A tyrosine on a helix of the target lay at the heart of this binding site. The target was an iron-sulfur cluster biosynthesis family protein from Companilactobacillus, and its partner was a 69-residue minibinder. All structures and binding outcomes here were computed, not measured.

Target sequence: MKLNIKPQAKEYLANKIPTKSNLLLTTTDGANNYANNSATCALVYSFQLIIINKPDSKFSIAVDNNAGYQIWMNPAEEYLFNDGLNLDFSHGSLVLSDNGGVMDSAVPVIDWRNLVK

Starting binder: HPSPEEEAIKDFLREIILRILEILKSKGYASDEMIDHVRRPVEGKIIRSPHMLAKIVRNLMKLIIKNAQ

This is the structural model for those sequences.
């Protein structure tokens, strides 16, 4: 699994998080531990980038990238992704796409590092 | 505005996805977690993009082909 992070998205992320940060690429569906409670009523299937301090064993798929982040995915969500993953920044938001087209045009970055376990 | 033809295509793709999930479950080709993760947004019609529905069909079919070899 490879994610191409476009220059504008790379700059945006560098302003929000340190290099080598641990990130999860996942949905906002209420089926995982990082679900946003308000997202359980979403009318549109949506994605998020989550900043974590410790690896999570449920997220065992490594996502290779060109920005030096440690990015992980849940095997149960692999069916949502084709080859040619891109993360871009457009109109004030991160845009996730693959060879099938745009997947989410407003991907939030959610910081779980400050949440007490 | 989605056309009536586009809405019919989306409903057809949703039916195909749900049928494929039955096969994956009966053959044990996918975990219950993955099957549930697909089923919920498809049944709830949360996935409104025909491109996303088609992607899911394609990727679930690849999973069947991989496990049937």
């Amino acid at each position: 699994m490879k994610l191409n992070i476009k220059p504008q998205a790379k700059e945006y992320l560098a302003n929000k998080i340190p290099t080598k940060s641990n990130l999860l690429l996942t949905t906002t569906d209420g089926a995982n531990n990082y679900a946003n409670n308000s997202a359980t009523c979403a009318l549109v299937y949506s994605f998020q980038l989550i900043i974590i301090n410790k690896p999570d064993s449920k997220f065992s798929i490594a996502v290779d990238n060109n920005a030096g982040y440690q990015i992980w995915m849940n095997p149960a969500e692999e069916y949502l992704f084709n080859d040619g993953l891109n993360l871009d920044f457009s109109h004030g938001s991160l845009v996730l796409s693959d060879n099938g087209g745009v997947m989410d045009s407003a991907v939030p970055v959610i910081d779980w590092r400050n949440l007490v376990k | 505005h989605p056309s009536p033809e586009e809405e019919a295509i989306k409903d057809f793709l949703r039916e195909i996805i749900l049928r494929i999930l039955e096969i994956l479950k009966s053959k044990g080709y996918a975990s219950d977690e993955m099957i549930d993760h697909v089923r919920r947004p498809v049944e709830g019609k949360i996935i409104r993009s025909p491109h996303m529905l088609a992607k899911i069909v394609r990727n679930l079919m690849k999973l069947i082909i991989k496990n049937a070899q």

That tyrosine, Tyr79, initially lay against binder Met34 and Val38 from helix 2 and Ile56 from helix 3. Binder Pro41 and Ile47 rested on target Tyr45, while binder Arg40 and Lys55 formed salt bridges with target Asp29 and Asp98, respectively. Each variant was made from, and compared with, the best design so far, called the reference.

## V38A in helix 2

V38A shortened binder Val38, which leaned on target Tyr79. Carrying this mutation, the binder formed a predicted interaction far stronger than that of the starting design, and it became the reference.

Ala38 still met Tyr79, and new contacts appeared from binder Ile46 to target Leu43, Met52 to Met103, and Leu60 to Tyr79. The smaller side chain probably let the binder settle closer around the ring.

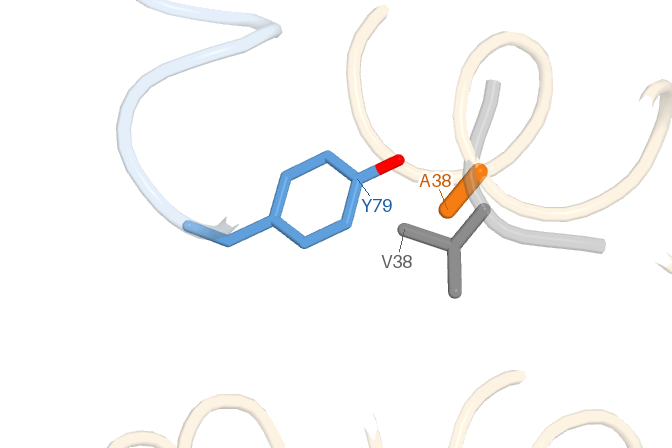
V38A beside target Tyr79, with the old side chain in gray, the new one in orange and the target in blue. Throughout, dashed lines are the polar contacts of just the one model drawn; the text goes by what most predictions agree on, which may be fewer bonds.

## M34I in helix 2

M34I replaced binder Met34, which lay across target Ala76 and Tyr79. Per the model, the mutation probably impaired recognition of the target, and it was dropped. Ile34 touched Ala76 but no longer Tyr79, suggesting that a short, branched side chain lacked the reach of flexible methionine.

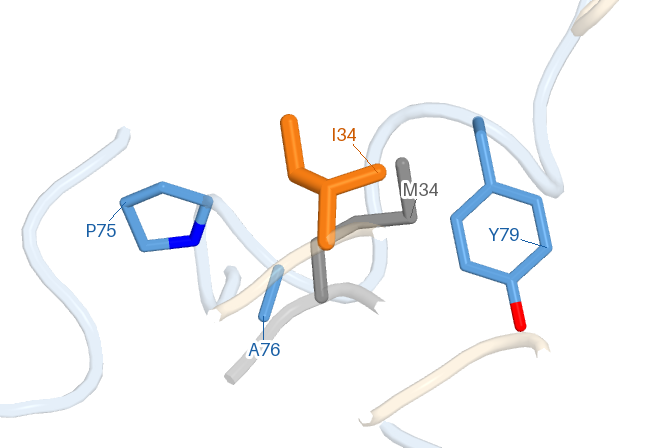
M34I with target Pro75, Ala76 and Tyr79.

## E33L in helix 2

In the reference, binder Glu33 formed a salt bridge with target Lys58 and rested on target Ala76. With E33L, the binder was predicted to bind much less readily, so Glu33 stayed.

Leu33 kept the Ala76 contact without the salt bridge, and binder Met52 came away from target Met103. A wholly nonpolar side chain may have been a poor match for this partly polar patch.

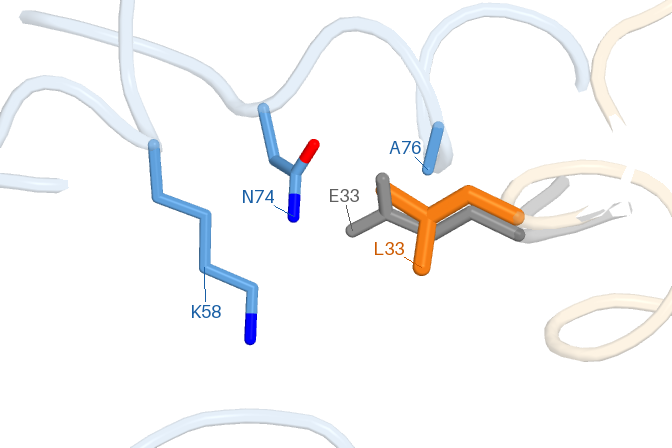
E33L with target Lys58, Asn74 and Ala76.

## N59D in helix 3

N59D turned binder Asn59, which hydrogen-bonded to target Asn82 and the backbone of target Tyr79, into an acid. Against the reference, the variant was modelled as binding far more weakly and was rejected.

No reliable placement emerged for Asp59, so the reason rests on chemistry. Aspartate cannot donate a hydrogen bond to a backbone carbonyl as asparagine can, and its charge would probably be costly to bury.

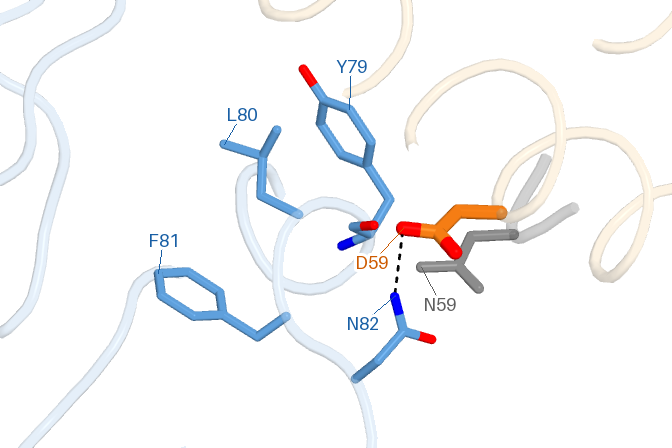
N59D with target Tyr79, Leu80, Phe81 and Asn82.

## H37S in helix 2

H37S removed the ring of binder His37, which lay against target Glu77 and hydrogen-bonded to it. The computed interaction was weaker than that of the reference, and histidine was retained.

Ser37 hydrogen-bonded to the backbone of target Ala76 and, through its own backbone, to target Tyr79. Binder Glu33 also gained a bond to target Asn74. These additions apparently did not repay the loss of the ring and its hold on Glu77.

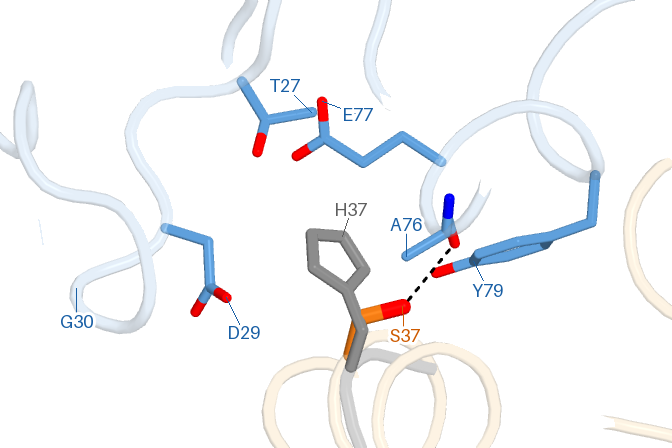
H37S with nearby target residues, including Ala76, Glu77 and Tyr79.

## E33D in helix 2

E33D shortened binder Glu33, the partner of target Lys58 and Ala76, while preserving its charge. The model suggested that recognition was probably left intact, and the reference stood.

Asp33 touched Ala76 but made no salt bridge. Losing that bridge was therefore unlikely to explain the leucine result alone, and keeping a polar group seemed more important.

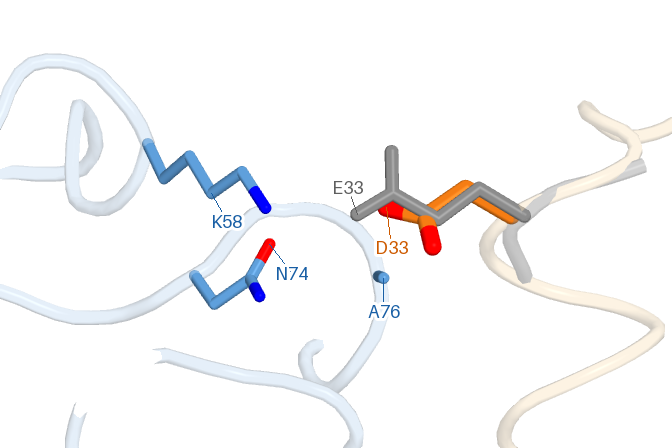
E33D with target Lys58, Asn74 and Ala76.

## A38S in helix 2

A38S added a hydroxyl to binder Ala38, whose methyl group sat against target Tyr79. The binder was now expected to bind far less readily, and alanine was kept.

The model could not place Ser38 with confidence. Burying a hydroxyl without a partner is a plausible cause, and together with valine, this result pointed to a position suited to something both small and nonpolar.

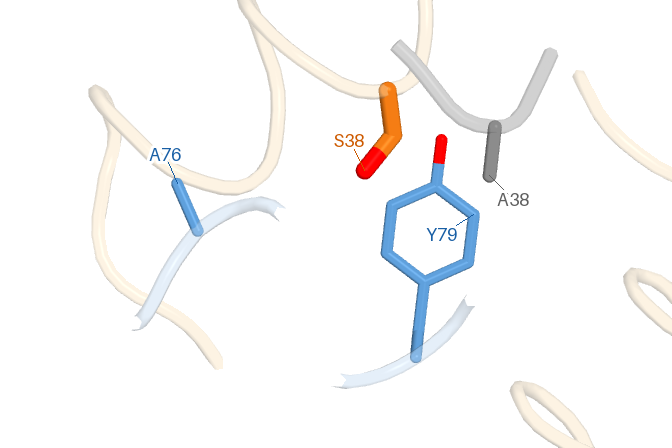
A38S with target Ala76 and Tyr79.

## K55R in helix 3

K55R changed binder Lys55, which on the target side paired with Asp98, touched Asn82 and hydrogen-bonded to the Leu80 backbone. Set against the reference, the variant bound tighter in the prediction, and K55R was carried forward with V38A.

Arg55 kept the Asp98 and Leu80 links, gave up Asn82, and added a hydrogen bond to the backbone of target Gly101 and packing against target Met103. Binder Met52 also reached target Tyr45. The broad guanidinium group probably spanned acceptors that lysine's amine could not serve together.

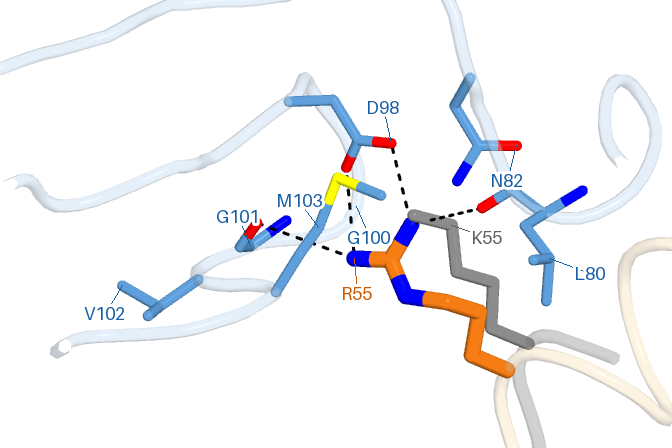
K55R with target residues including Leu80, Asp98, Gly101 and Met103.

## L60R in helix 3

L60R put a charge in place of binder Leu60, part of the nonpolar surface against target Tyr79. With arginine there, the predicted interaction was far weaker than that of the reference, and the mutation was discarded. The position of Arg60 was uncertain, but a long, charged side chain probably fitted poorly in the close packing around the tyrosine.

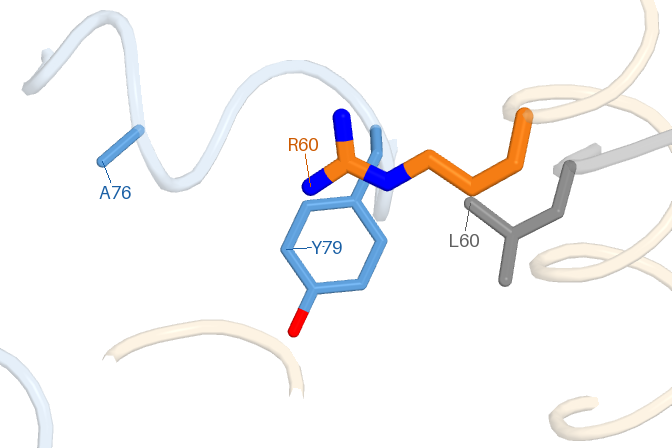
L60R with target Ala76 and Tyr79.

## R55Y in helix 3

R55Y replaced binder Arg55, which engaged target Asp98, Met103 and the backbones of Leu80 and Gly101. According to the model, this probably hurt recognition, so arginine remained.

Tyr55 packed against Asp98 and Met103 and hydrogen-bonded to target Asn82 and Asp98. The salt bridge and backbone bonds were gone, however, and binder Ile56 lost touch with target Tyr79. A neutral ring seemingly could not stand in for the charged group.

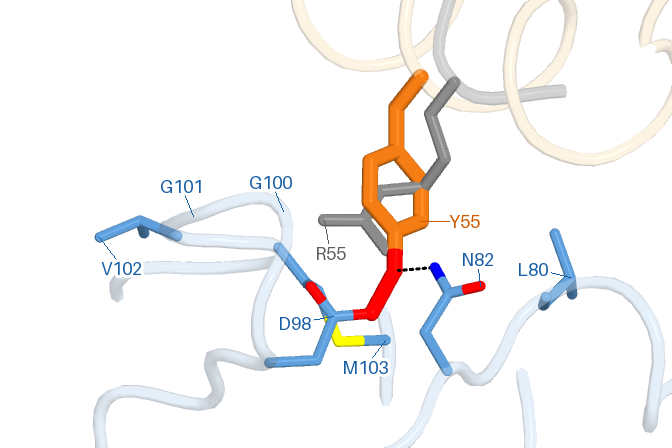
R55Y with target residues including Asn82, Asp98 and Met103.

## E22D in helix 1

E22D shortened binder Glu22, which had no lasting contact with the target. The binder was predicted to bind about as before, and the mutation was not adopted. Asp22 also stayed clear of the target, which likely explains why the swap mattered so little.

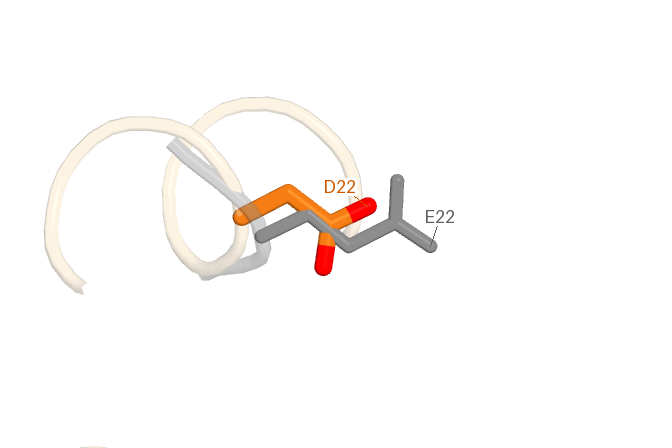
E22D, with no target residue near enough to be drawn.

## P41Y in helix 2

P41Y placed a large aromatic side chain at binder Pro41, which rested on target Tyr45. Compared with the reference, the variant had weaker computed binding and was set aside.

Tyr41 only grazed target Asp29, Tyr45 and Tyr79. Binder His37 gained contacts with target Glu77 and Tyr79, but the links from binder Arg40 to target Asp29, Ile47 to Tyr45, and Arg55 to the Leu80 backbone disappeared. The extra bulk probably shifted the binder on the site.

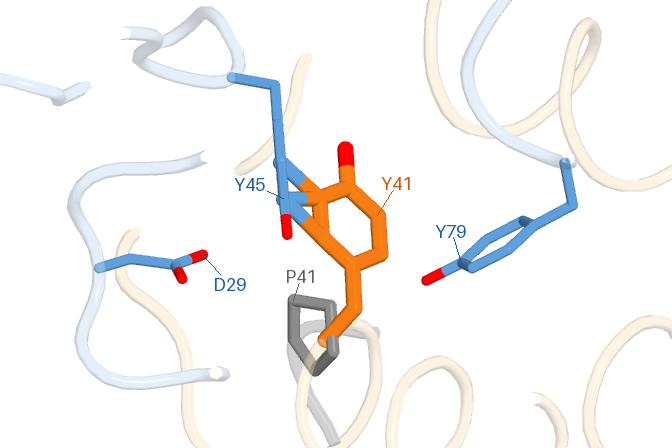
P41Y with target Asp29, Tyr45 and Tyr79.

## R55T in helix 3

R55T put a short polar residue where binder Arg55 had reached target Leu80, Asp98, Gly101 and Met103. The resulting interaction was modelled as weaker than that of the reference, which stayed in place.

Thr55 touched only target Asn82. Binder His37 gained hydrogen bonds to target Glu77 and Tyr79, while binder Leu60 lost Tyr79 and His37 lost target Ala76. Threonine presumably lacked both the length and the charge to replace arginine.

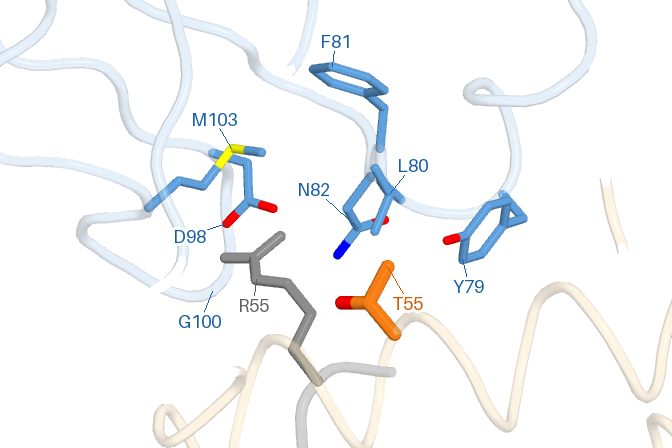
R55T with target residues including Leu80, Asn82, Asp98 and Met103.

## R48K in the loop

R48K altered binder Arg48, which merely brushed target Leu43. Per the model, recognition was probably unaffected, and the reference was unchanged. Lys48 made no persistent contact, and binder His37 picked up one with target Gly30. The arginine's glancing touch seemed to have contributed little.

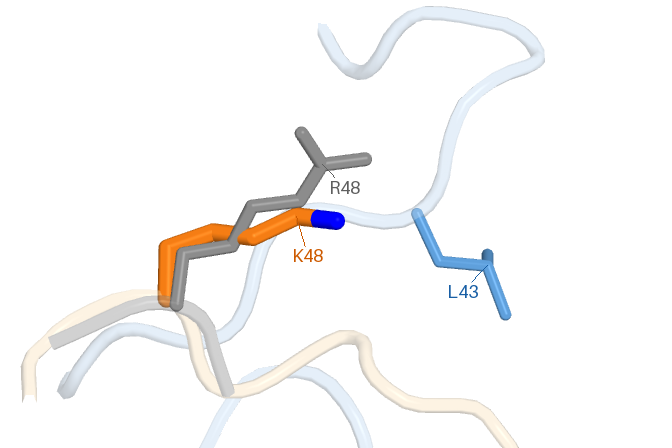
R48K with target Leu43.

## K62M in helix 3

K62M removed the charge of binder Lys62, which had only marginal contact with target Asn82. The binder was expected to bind about as readily as before, and the mutation was not kept. Met62 found no steady partner, although binder His37 gained a hydrogen bond to target Glu77. Position 62 appeared to be peripheral.

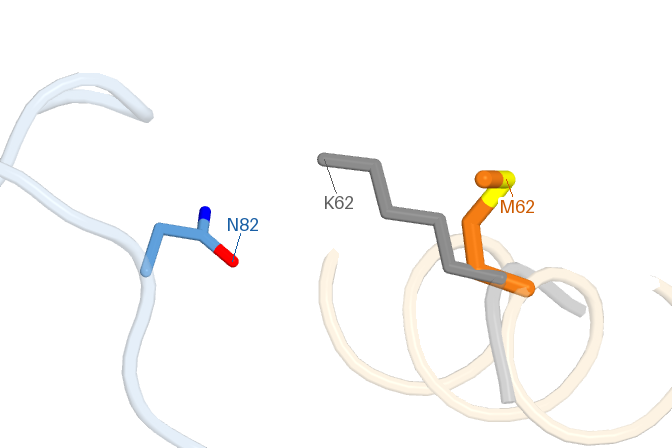
K62M with target Asn82.

## R55I in helix 3

R55I substituted a branched hydrocarbon for binder Arg55, which bonded to target Asp98, Leu80 and Gly101 and lay against target Met103. Relative to the reference, the variant bound more weakly in the model and was dropped.

Ile55 retained only the Met103 contact, while binder Arg58 took up a salt bridge with Asp98. That this did not compensate suggested that the backbone hydrogen bonds of Arg55 mattered alongside its charge.

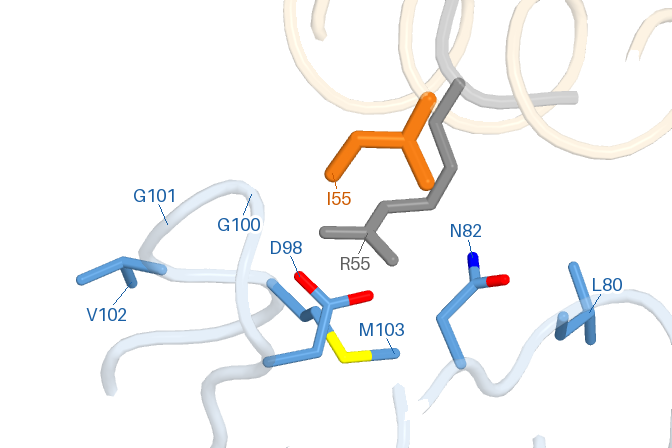
R55I with target residues including Leu80, Asp98, Gly101 and Met103.

## E33Y in helix 2

E33Y replaced binder Glu33, which in this reference touched target Ala76 without bridging to target Lys58. Carrying tyrosine, the binder formed a predicted interaction that roughly matched that of the reference, so Glu33 remained.

Tyr33 kept Ala76 and hydrogen-bonded to target Asn74, and binder Pro41 gained contact with target Asp29. This fitted a preference for a polar group at position 33, though the contacts did not fully explain why leucine had cost so much.

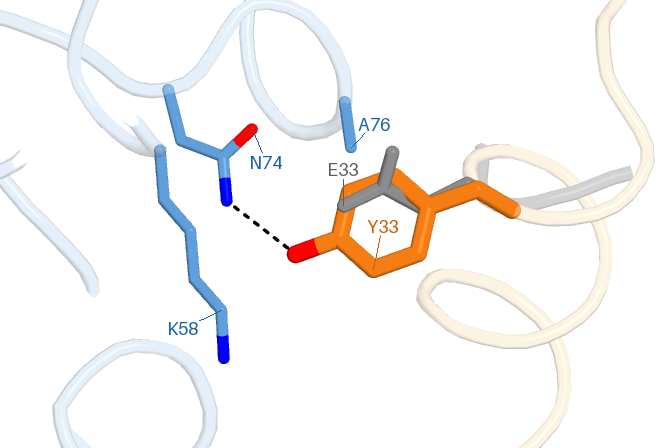
E33Y with target Lys58, Asn74 and Ala76.

## The best design and what the target favored

The best design was V38A+K55R, with a confidently modelled interface and far better predicted binding than the start.

Final binder: HPSPEEEAIKDFLREIILRILEILKSKGYASDEMIDHARRPVEGKIIRSPHMLARIVRNLMKLIIKNAQ

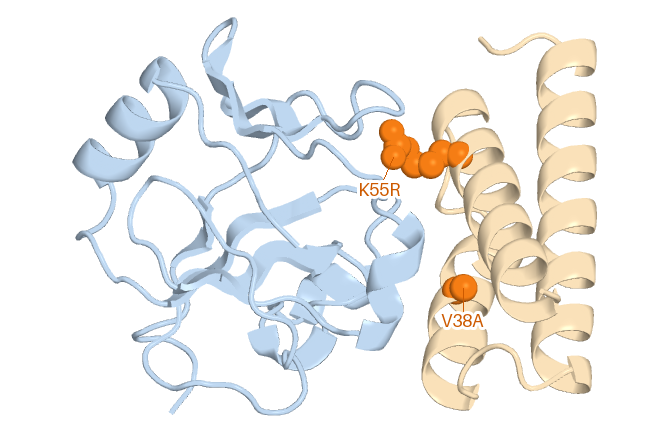
The whole final complex, with the target in pale blue, the binder in pale orange and the changed side chains, Ala38 and Arg55, as orange spheres.

The predictions favored a close nonpolar seat for target Tyr79, built from a small alanine at binder position 38 together with Met34, Ile56 and Leu60. Valine or serine at 38 and arginine at 60 were heavily disfavored, and isoleucine at 34 less severely so. Target Tyr45 was covered by binder Pro41, Ile46, Ile47 and Met52, with Ile46 adding a backbone-to-backbone hydrogen bond. Of these only position 41 was varied, and compact proline was preferred to tyrosine.

On helix 3, the predictions favored side chains that donate hydrogen bonds to the target's backbone. Binder Asn59 served target Tyr79 and Asn82, and aspartate there was very costly. At binder position 55, arginine combined backbone bonds to target Leu80 and Gly101 with a salt bridge to Asp98, and it outperformed lysine, tyrosine, threonine and isoleucine.

Elsewhere on the binder, the model preferred histidine to serine at 37, and accepted glutamate, aspartate or tyrosine at 33, but not leucine. Positions 22, 48 and 62 tolerated the mutations tried. The predictions thus favored keeping Ala38, Arg55, Asn59 and Leu60, and avoiding added bulk at 38 and 41 or new polarity in the seat around target Tyr79.